# Redesigning a minibinder for an MmcQ/YjbR family protein

The target is an MmcQ/YjbR family DNA-binding protein from Bacillota.

Target sequence: MTRREFEKHILETYGIEPDFPWQDKSNAVFRHPLGKKWFALVMDIPKSRLGEKDESVVDVVNLKCPPSLVSSFCQDNGIYHAYHMNKANWISVVLADADEDEIKTLTDISFNLTIKKLAKNKIENENKGTL

Starting binder: DEEIDEIEAALRTLEGRSTAGKIRILRALLRALEGSKEDSPEKRRLKRRIEELLFRAYEEMRRERQ

Co-folded model of the target and the binder:
């Protein structure tokens, strides 16, 4: 999918418009309206930053990912260990190369992780319930 | 059990996805469980559920391509 299609998907699904915290406005941050947690960061980078020999510039989205799933998702086409973000719990997804429904599912996973982080910590401290 | 919680949460995001998209996610979740060294009744049950979902998704894909 294109970057434009991805940003439209975020708006249609979550009602969230991007922030541009950097001067050049090329990198787009998507964050929760109630919190300040980022769940998606769209960047244009040379593909060589992902470990490829290709220097062509591609659009990537950085998404938060459950640590136990990072290695498995990175086996799929267009999905890489994170550029710019913590590799233990983020991934970089090439929007043009990865499967469109996989992109959308991984975005939902990131969105849910960044909402529930504080609530899960409170529950674990007070209860021993399974989540 | 964190792995189980993470996989179950991912399964809930599959609703409404294309059949091909479901297969990709289900295969990734199955890979994660098969790479886990911890063995438990809950993990075996979850693996069988993912395998069943994957089987049904392959059947659905066959029908879509007729």
């Amino acid at each position: 999918m294109t970057r434009r299609e991805f940003e439209k998907h975020i708006l249609e699904t979550y009602g969230i418009e991007p922030d541009f915290p950097w001067q050049d406005k090329s990198n787009a941050v998507f964050r929760h309206p109630l919190g300040k947690k980022w769940f998606a960061l769209v960047m244009d980078i040379p593909k060589s930053r992902l470990g490829e020999k290709d220097e062509s510039v591609v659009d990537v989205v950085n998404l938060k990912c459950p640590p136990s799933l990072v290695s498995s998702f990175c086996q799929d086409n267009g999905i890489y260990h994170a550029y710019h973000m913590n590799k233990a719990n983020w991934i970089s997804v090439v929007l043009a190369d990865a499967d469109e429904d996989e992109i959308k599912t991984l975005t939902d996973i990131s969105f849910n992780l960044t909402i529930k982080k504080l609530a899960k910590n409170k529950i674990e401290n007070e209860n021993k319930g399974t989540l | 059990d964190e792995e189980i919680d993470e996989i179950e949460a991912a399964l809930r995001t599959l609703e409404g996805r294309s059949t091909a998209g479901k297969i990709r996610i289900l295969r990734a979740l199955l890979r994660a469980l098969e790479g886990s060294k911890e063995d438990s009744p809950e993990k075996r049950r979850l693996k069988r559920r993912i395998e069943e979902l994957l089987f049904r998704a392959y059947e659905e894909m066959r029908r879509e391509r007729q």

All structures and effects on binding described here are computed, not measured.

Variant 1. What does S18P do in the loop between the binder's first two helices? Prediction: The calculation favors it. Serine hydrogen-bonds to target D101, whereas proline only grazes that residue. The contacts do not explain the gain, but proline restricts the backbone and may hold the loop in a useful shape. This variant becomes the parent, the design on which further substitutions are made and against which they are judged.

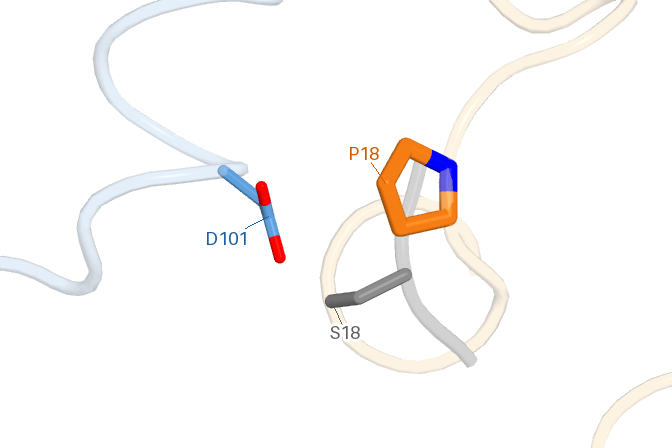
Binder substitution S18P, with the old side chain in gray, the new one in orange and target D101 in blue. Only one of the repeated predictions is pictured each time, with dashes for its possible hydrogen bonds; only those that persist from model to model count as bonds in the text.

Variant 2. How does A9V fare in the binder's first helix? Prediction: It is disfavored. Alanine has no consistent contact with the target, and valine merely brushes target L113. Binder R17 gains a hydrogen bond to the backbone of target K104, so the contacts offer no clear reason for the setback. The parent keeps A9.

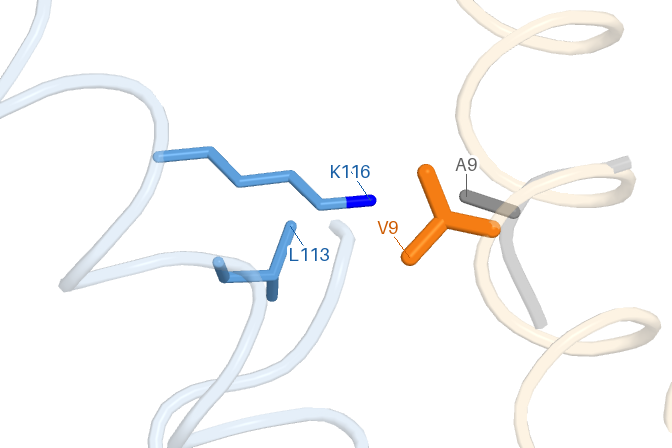
Binder substitution A9V with target L113 and K116.

Variant 3. What happens when P18N puts an amide in the binder's loop? Prediction: The calculation strongly disfavors it. Asparagine rests against target D101 and hydrogen-bonds to it, where proline hardly makes contact. Since serine and asparagine both bond to D101 and both trail proline, loop shape probably matters more than that bond. P18 stays.

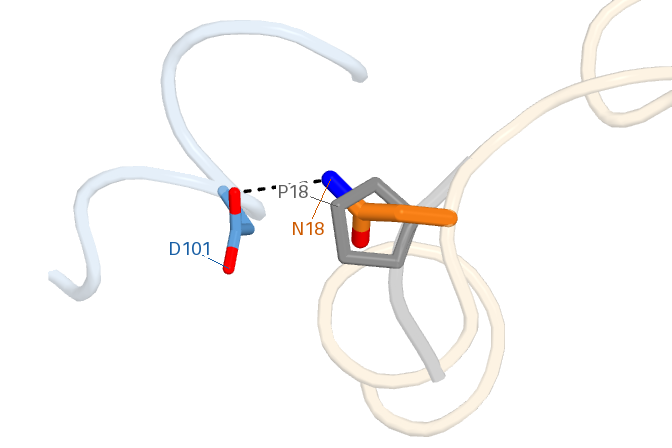
Binder substitution P18N with target D101.

Variant 4. What is the effect of A10V in the binder's first helix? Prediction: This substitution is favored. Alanine scarcely reaches target L69 and I109, while valine sits firmly against I109. Its extra methyl groups plausibly cover more of this hydrophobic patch. V10 joins P18 in the parent.

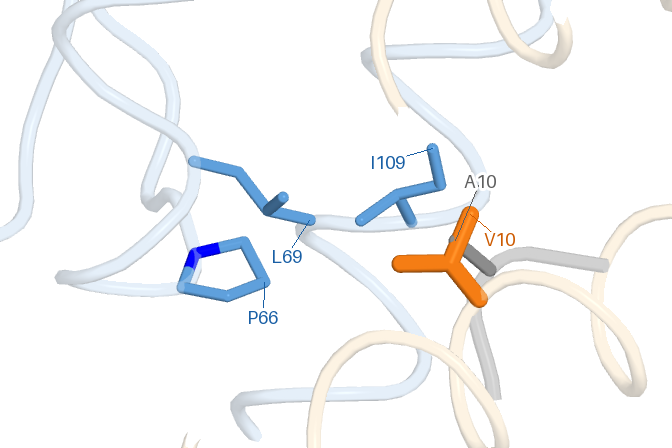
Binder substitution A10V with target P66, L69 and I109.

Variant 5. How do V10I and T13I work together on that helix? Prediction: The calculation is essentially indifferent. Binder I10 keeps valine's contact with target I109 and extends to P66, L69 and F73. Binder I13 lies against target D108, I109 and N112 but loses threonine's hydrogen bond to N112, and binder R17 gains contact with D108. Broader contact brings no net benefit here, and neither substitution is kept.

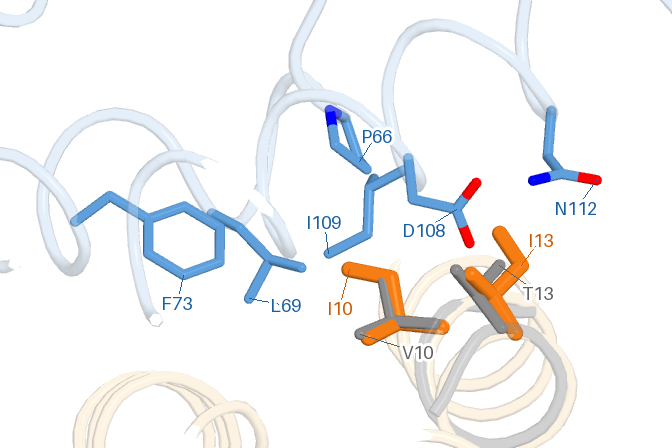
Binder substitutions V10I and T13I with target P66, L69, F73, D108, I109 and N112.

Variant 6. What about T13V paired with L26M in the binder's second helix? Prediction: The pair comes out about level with the parent. Valine replaces threonine's hydroxyl with a methyl, staying against target D108 and I109 while trading the hydrogen bond to N112 for simple contact. Binder position 26 has no lasting contact with the target as either leucine or methionine. The parent is unchanged.

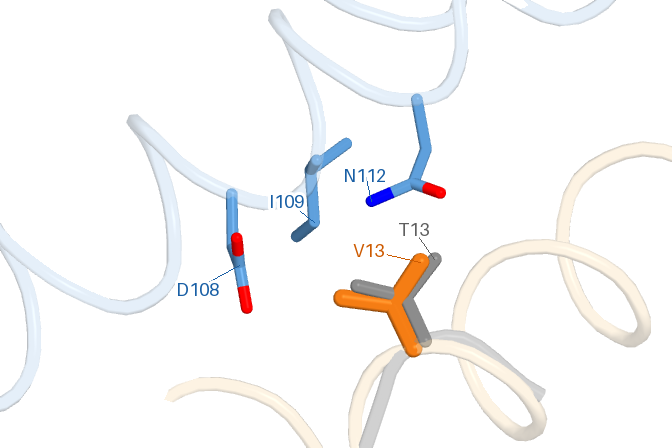
Binder substitution T13V with target D108, I109 and N112.

Variant 7. What if T13V is paired with I25V, also in the second helix? Prediction: The combination is favored by the calculation. Binder V13 again meets target D108, I109 and N112 without the hydrogen bond. The shorter V25 keeps target F73 and T105 but no longer reaches L106, and binder R17 gains contact with D108. A smaller residue at 25 may let the helices settle better, although neither substitution is tested alone, so the credit belongs to the pair. Both enter the parent.

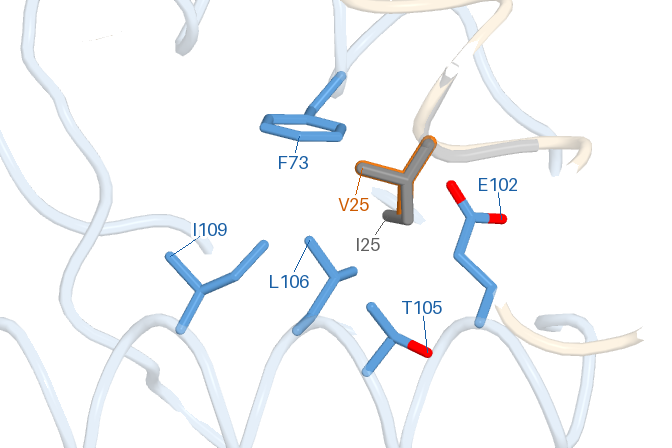
Binder substitution I25V with target F73, E102, T105, L106 and I109.

Variant 8. How does the binder respond to R24M in its second helix and E38A in a loop? Prediction: There is little change either way. Methionine lies against target D99 and E102 as arginine does, but cannot form the salt bridge to D99. Binder position 38 has no steady partner on the target before or after. Elsewhere, binder V25 gains target I109, while binder R17 loses its contact with target K104 and T105, including the hydrogen bond. The salt bridge appears dispensable in this combination, but neither substitution is carried forward.

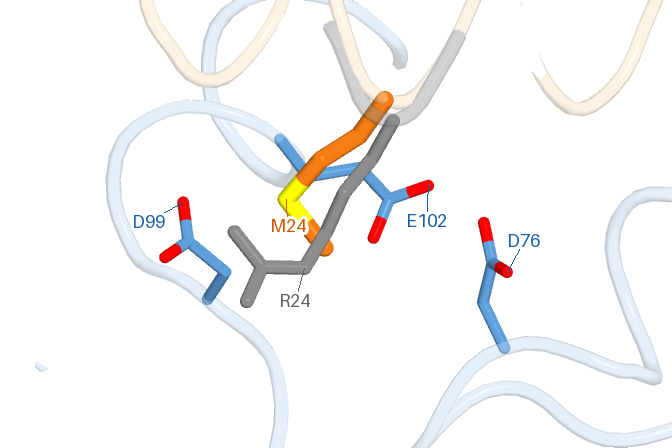
Binder substitution R24M with target D76, D99 and E102.

Variant 9. What comes of placing a serine in each of these helices, with V10S and A32S? Prediction: The calculation disfavors the pair. Binder S10 only skims target P66, L69 and I109, giving up valine's solid contact with I109. Binder S32 hydrogen-bonds to the backbone of target S68, which alanine scarcely touches. Binder I7 also gains target L69, while binder A20 loses target D101. Lost hydrophobic contact at position 10 would fit variant 4, but the two effects cannot be separated. Both serines are dropped.

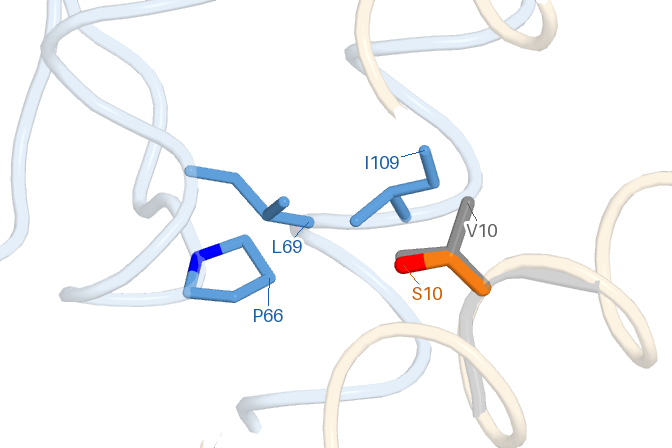
Binder substitution V10S with target P66, L69 and I109.

Variant 10. What do G21A and L29M do in the binder's second helix? Prediction: Together they are strongly disfavored. The backbone of binder G21 hydrogen-bonds to target T105; alanine loses that bond and contacts target D101 instead. Methionine, like leucine, rests on target L69. Binder P18 gains contact with D101 and binder R31 a hydrogen bond to target Q75. However, binder A20 leaves D101, binder V25 leaves T105, and the salt bridge from binder R24 to target D99 breaks. These scattered changes suggest a shifted helix, and the parent stands.

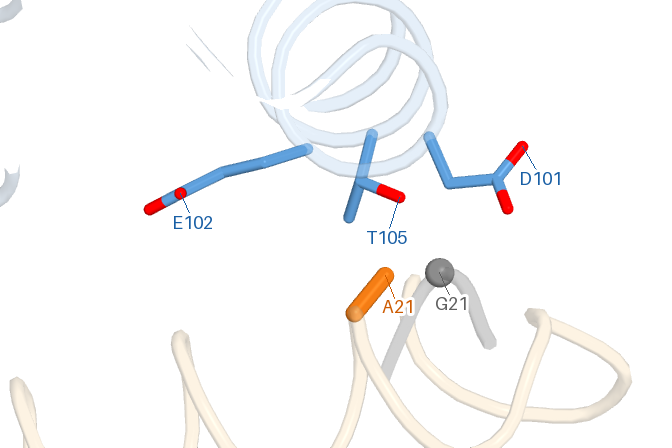
Binder substitution G21A, from the paired variant, with target D101, E102 and T105.

Variant 11. How does G21A fare alone? Prediction: It is disfavored, though less severely than the pair. Alanine again exchanges the backbone hydrogen bond to target T105 for contact with D101, which binder P18 also gains. Binder R17, A20 and V25 lose contact with target K104, D101 and T105, respectively. Glycine probably permits a close approach that even a methyl group disturbs, and L29M seems to add to the damage in variant 10. G21 is retained.

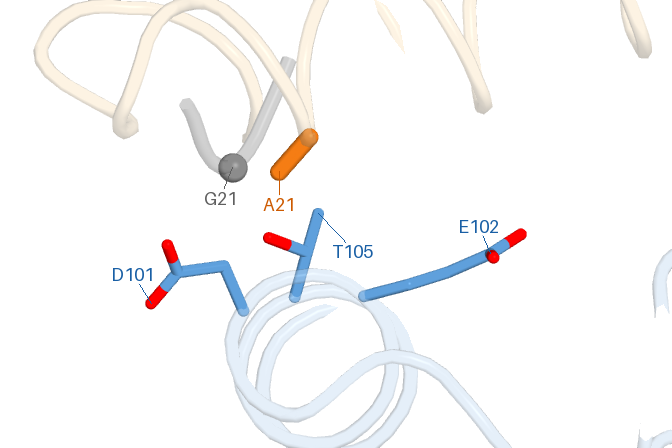
Binder substitution G21A with target D101, E102 and T105.

Variant 12. What follows from reversing a charge in the binder's first helix with E6R? Prediction: The calculation disfavors it by a wide margin. Glutamate lies against target P66 and hydrogen-bonds to the backbone and side chain of target S68. Arginine touches P66 and P67 but makes no such bonds. The site likely wants a hydrogen-bond acceptor, a role that a carboxylate fills and arginine's side chain cannot. The parent keeps E6.

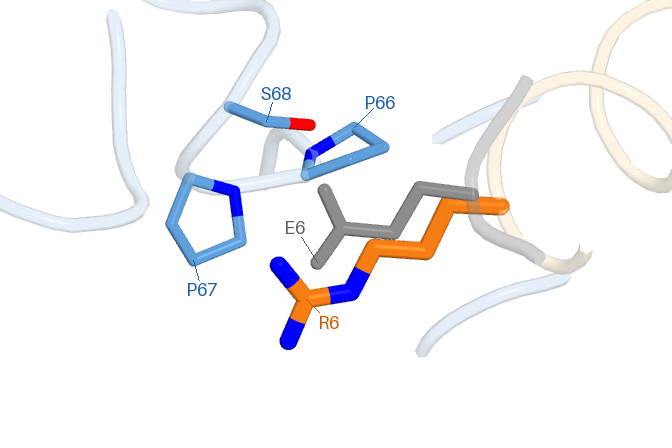
Binder substitution E6R with target P66, P67 and S68.

Variant 13. What does the same reversal do near the binder's N-terminus, as E2R? Prediction: It makes no appreciable difference. Glutamate has no regular contact with the target, and arginine only grazes target P67. Charge seems to matter little at this fringe of the interface. The substitution is not adopted.

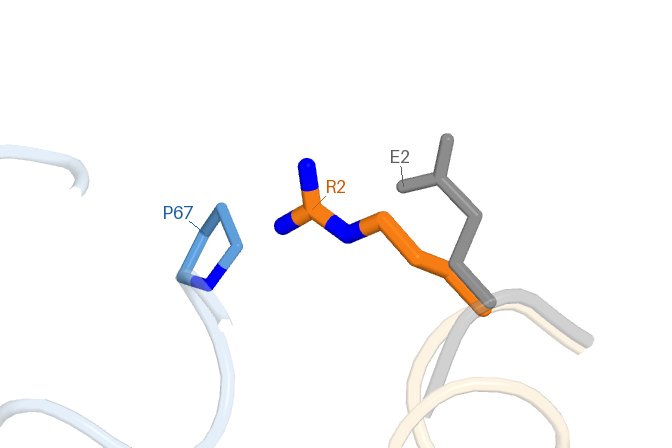
Binder substitution E2R with target P67.

Variant 14. How does a hydrophobic side chain fare at binder position 6, with E6I? Prediction: Isoleucine is disfavored. It keeps contact with target P66 and adds L69, but glutamate's hydrogen bonds to target S68 disappear. Binder E3 also loses contact with S68, and binder R17 its hydrogen bond to target T105. Nonpolar contact apparently cannot replace the polar bonds here, so E6 remains.

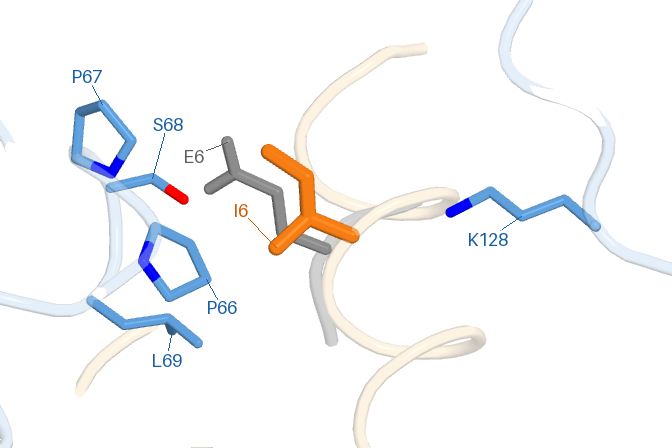
Binder substitution E6I with target P66, P67, S68, L69 and K128.

Variant 15. What is the effect of A20N and R24F in the binder's second helix? Prediction: The calculation favors the parent over this pair. Asparagine makes only glancing contact with target D101, where alanine sits snugly. Phenylalanine gives up arginine's salt bridge to target D99, keeps E102 and reaches F73, D76, I79 and L106. Binder V25 gains target I109, but binder G21 loses its hydrogen bond to target T105, and binder R17 and R31 lose target D108 and Q75, respectively. The ring may displace the helix, although either substitution could be responsible. Neither is kept.

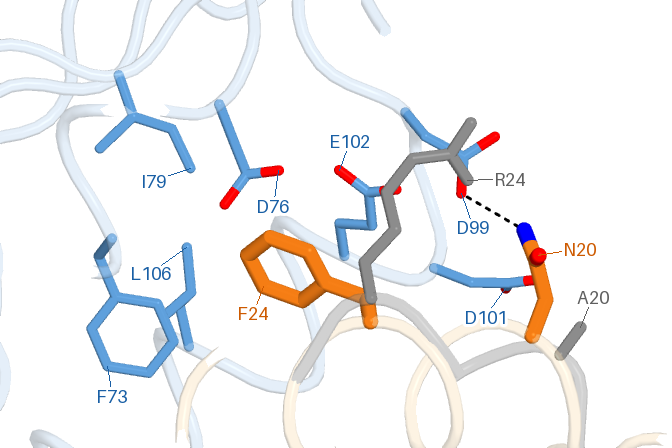
Binder substitutions R24F and A20N with target F73, D76, I79, D99, D101, E102 and L106.

Variant 16. What happens when E6D shortens the acid at binder position 6? Prediction: The result is a near tie with the parent. Aspartate preserves glutamate's contact with target P66 and its hydrogen bonds to S68, and adds contact with L69. Alongside E6R and E6I, this suggests that the carboxylate matters more than side-chain length. The parent retains glutamate.

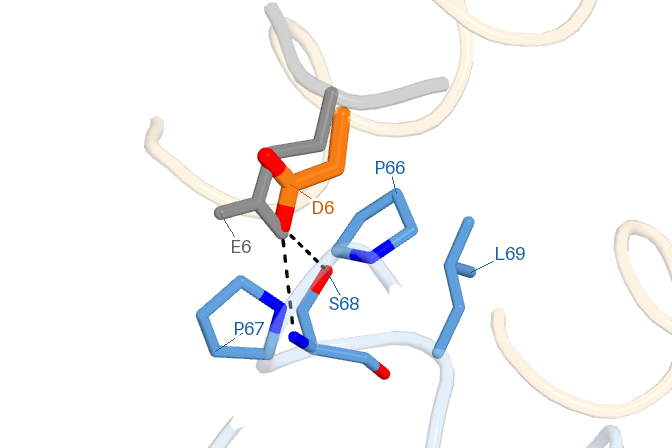
Binder substitution E6D with target P66, P67, S68 and L69.

The best design overall is variant 7, which carries A10V, T13V, S18P and I25V. The calculation strongly favors it over the starting binder, and its interface is predicted with confidence.

Final binder: DEEIDEIEAVLRVLEGRPTAGKIRVLRALLRALEGSKEDSPEKRRLKRRIEELLFRAYEEMRRERQ

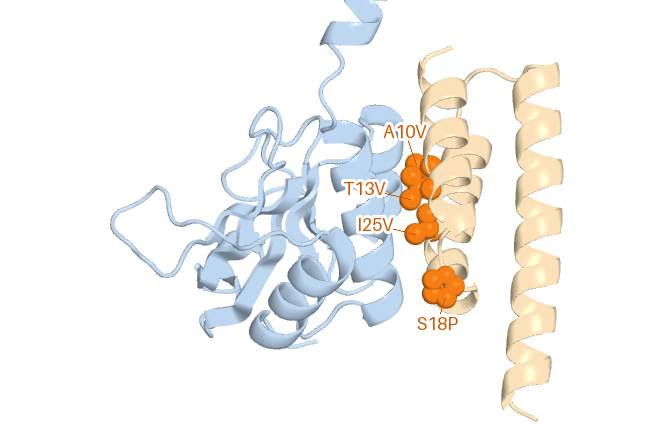
The final complex, with the target in pale blue, the binder in pale orange and the side chains that differ from the start as orange spheres.

For this target, the predictions favor a center of modest hydrophobic side chains. Binder V10 and V13 cover target I109, V25 and A28 meet target F73, and L29 rests on target L69. Valine at 10 helps by itself, while the valines at 13 and 25 are supported as a pair. Backbone shape also appears to count, with proline preferred at binder position 18 and glycine at 21, where the backbone bonds to target T105.

Around that center, the predictions favor an acid of either length at binder position 6, hydrogen-bonded to target S68. Binder arginines complete the modelled interface: R17 bonds to target T105, R24 pairs with target D99, and R31 engages target S72 and D76. Their individual importance is less certain, since R17 and R31 are never varied and methionine is tolerated at 24 alongside E38A.

In the binder, the predictions argue against arginine or isoleucine at 6, valine at 9, asparagine at 18 and alanine at 21 (especially with L29M), as well as the pairs V10S with A32S and A20N with R24F. Extra contact is not reliably rewarded, and every variant that gives up the hydrogen bonding from binder position 6 or 21 is disfavored.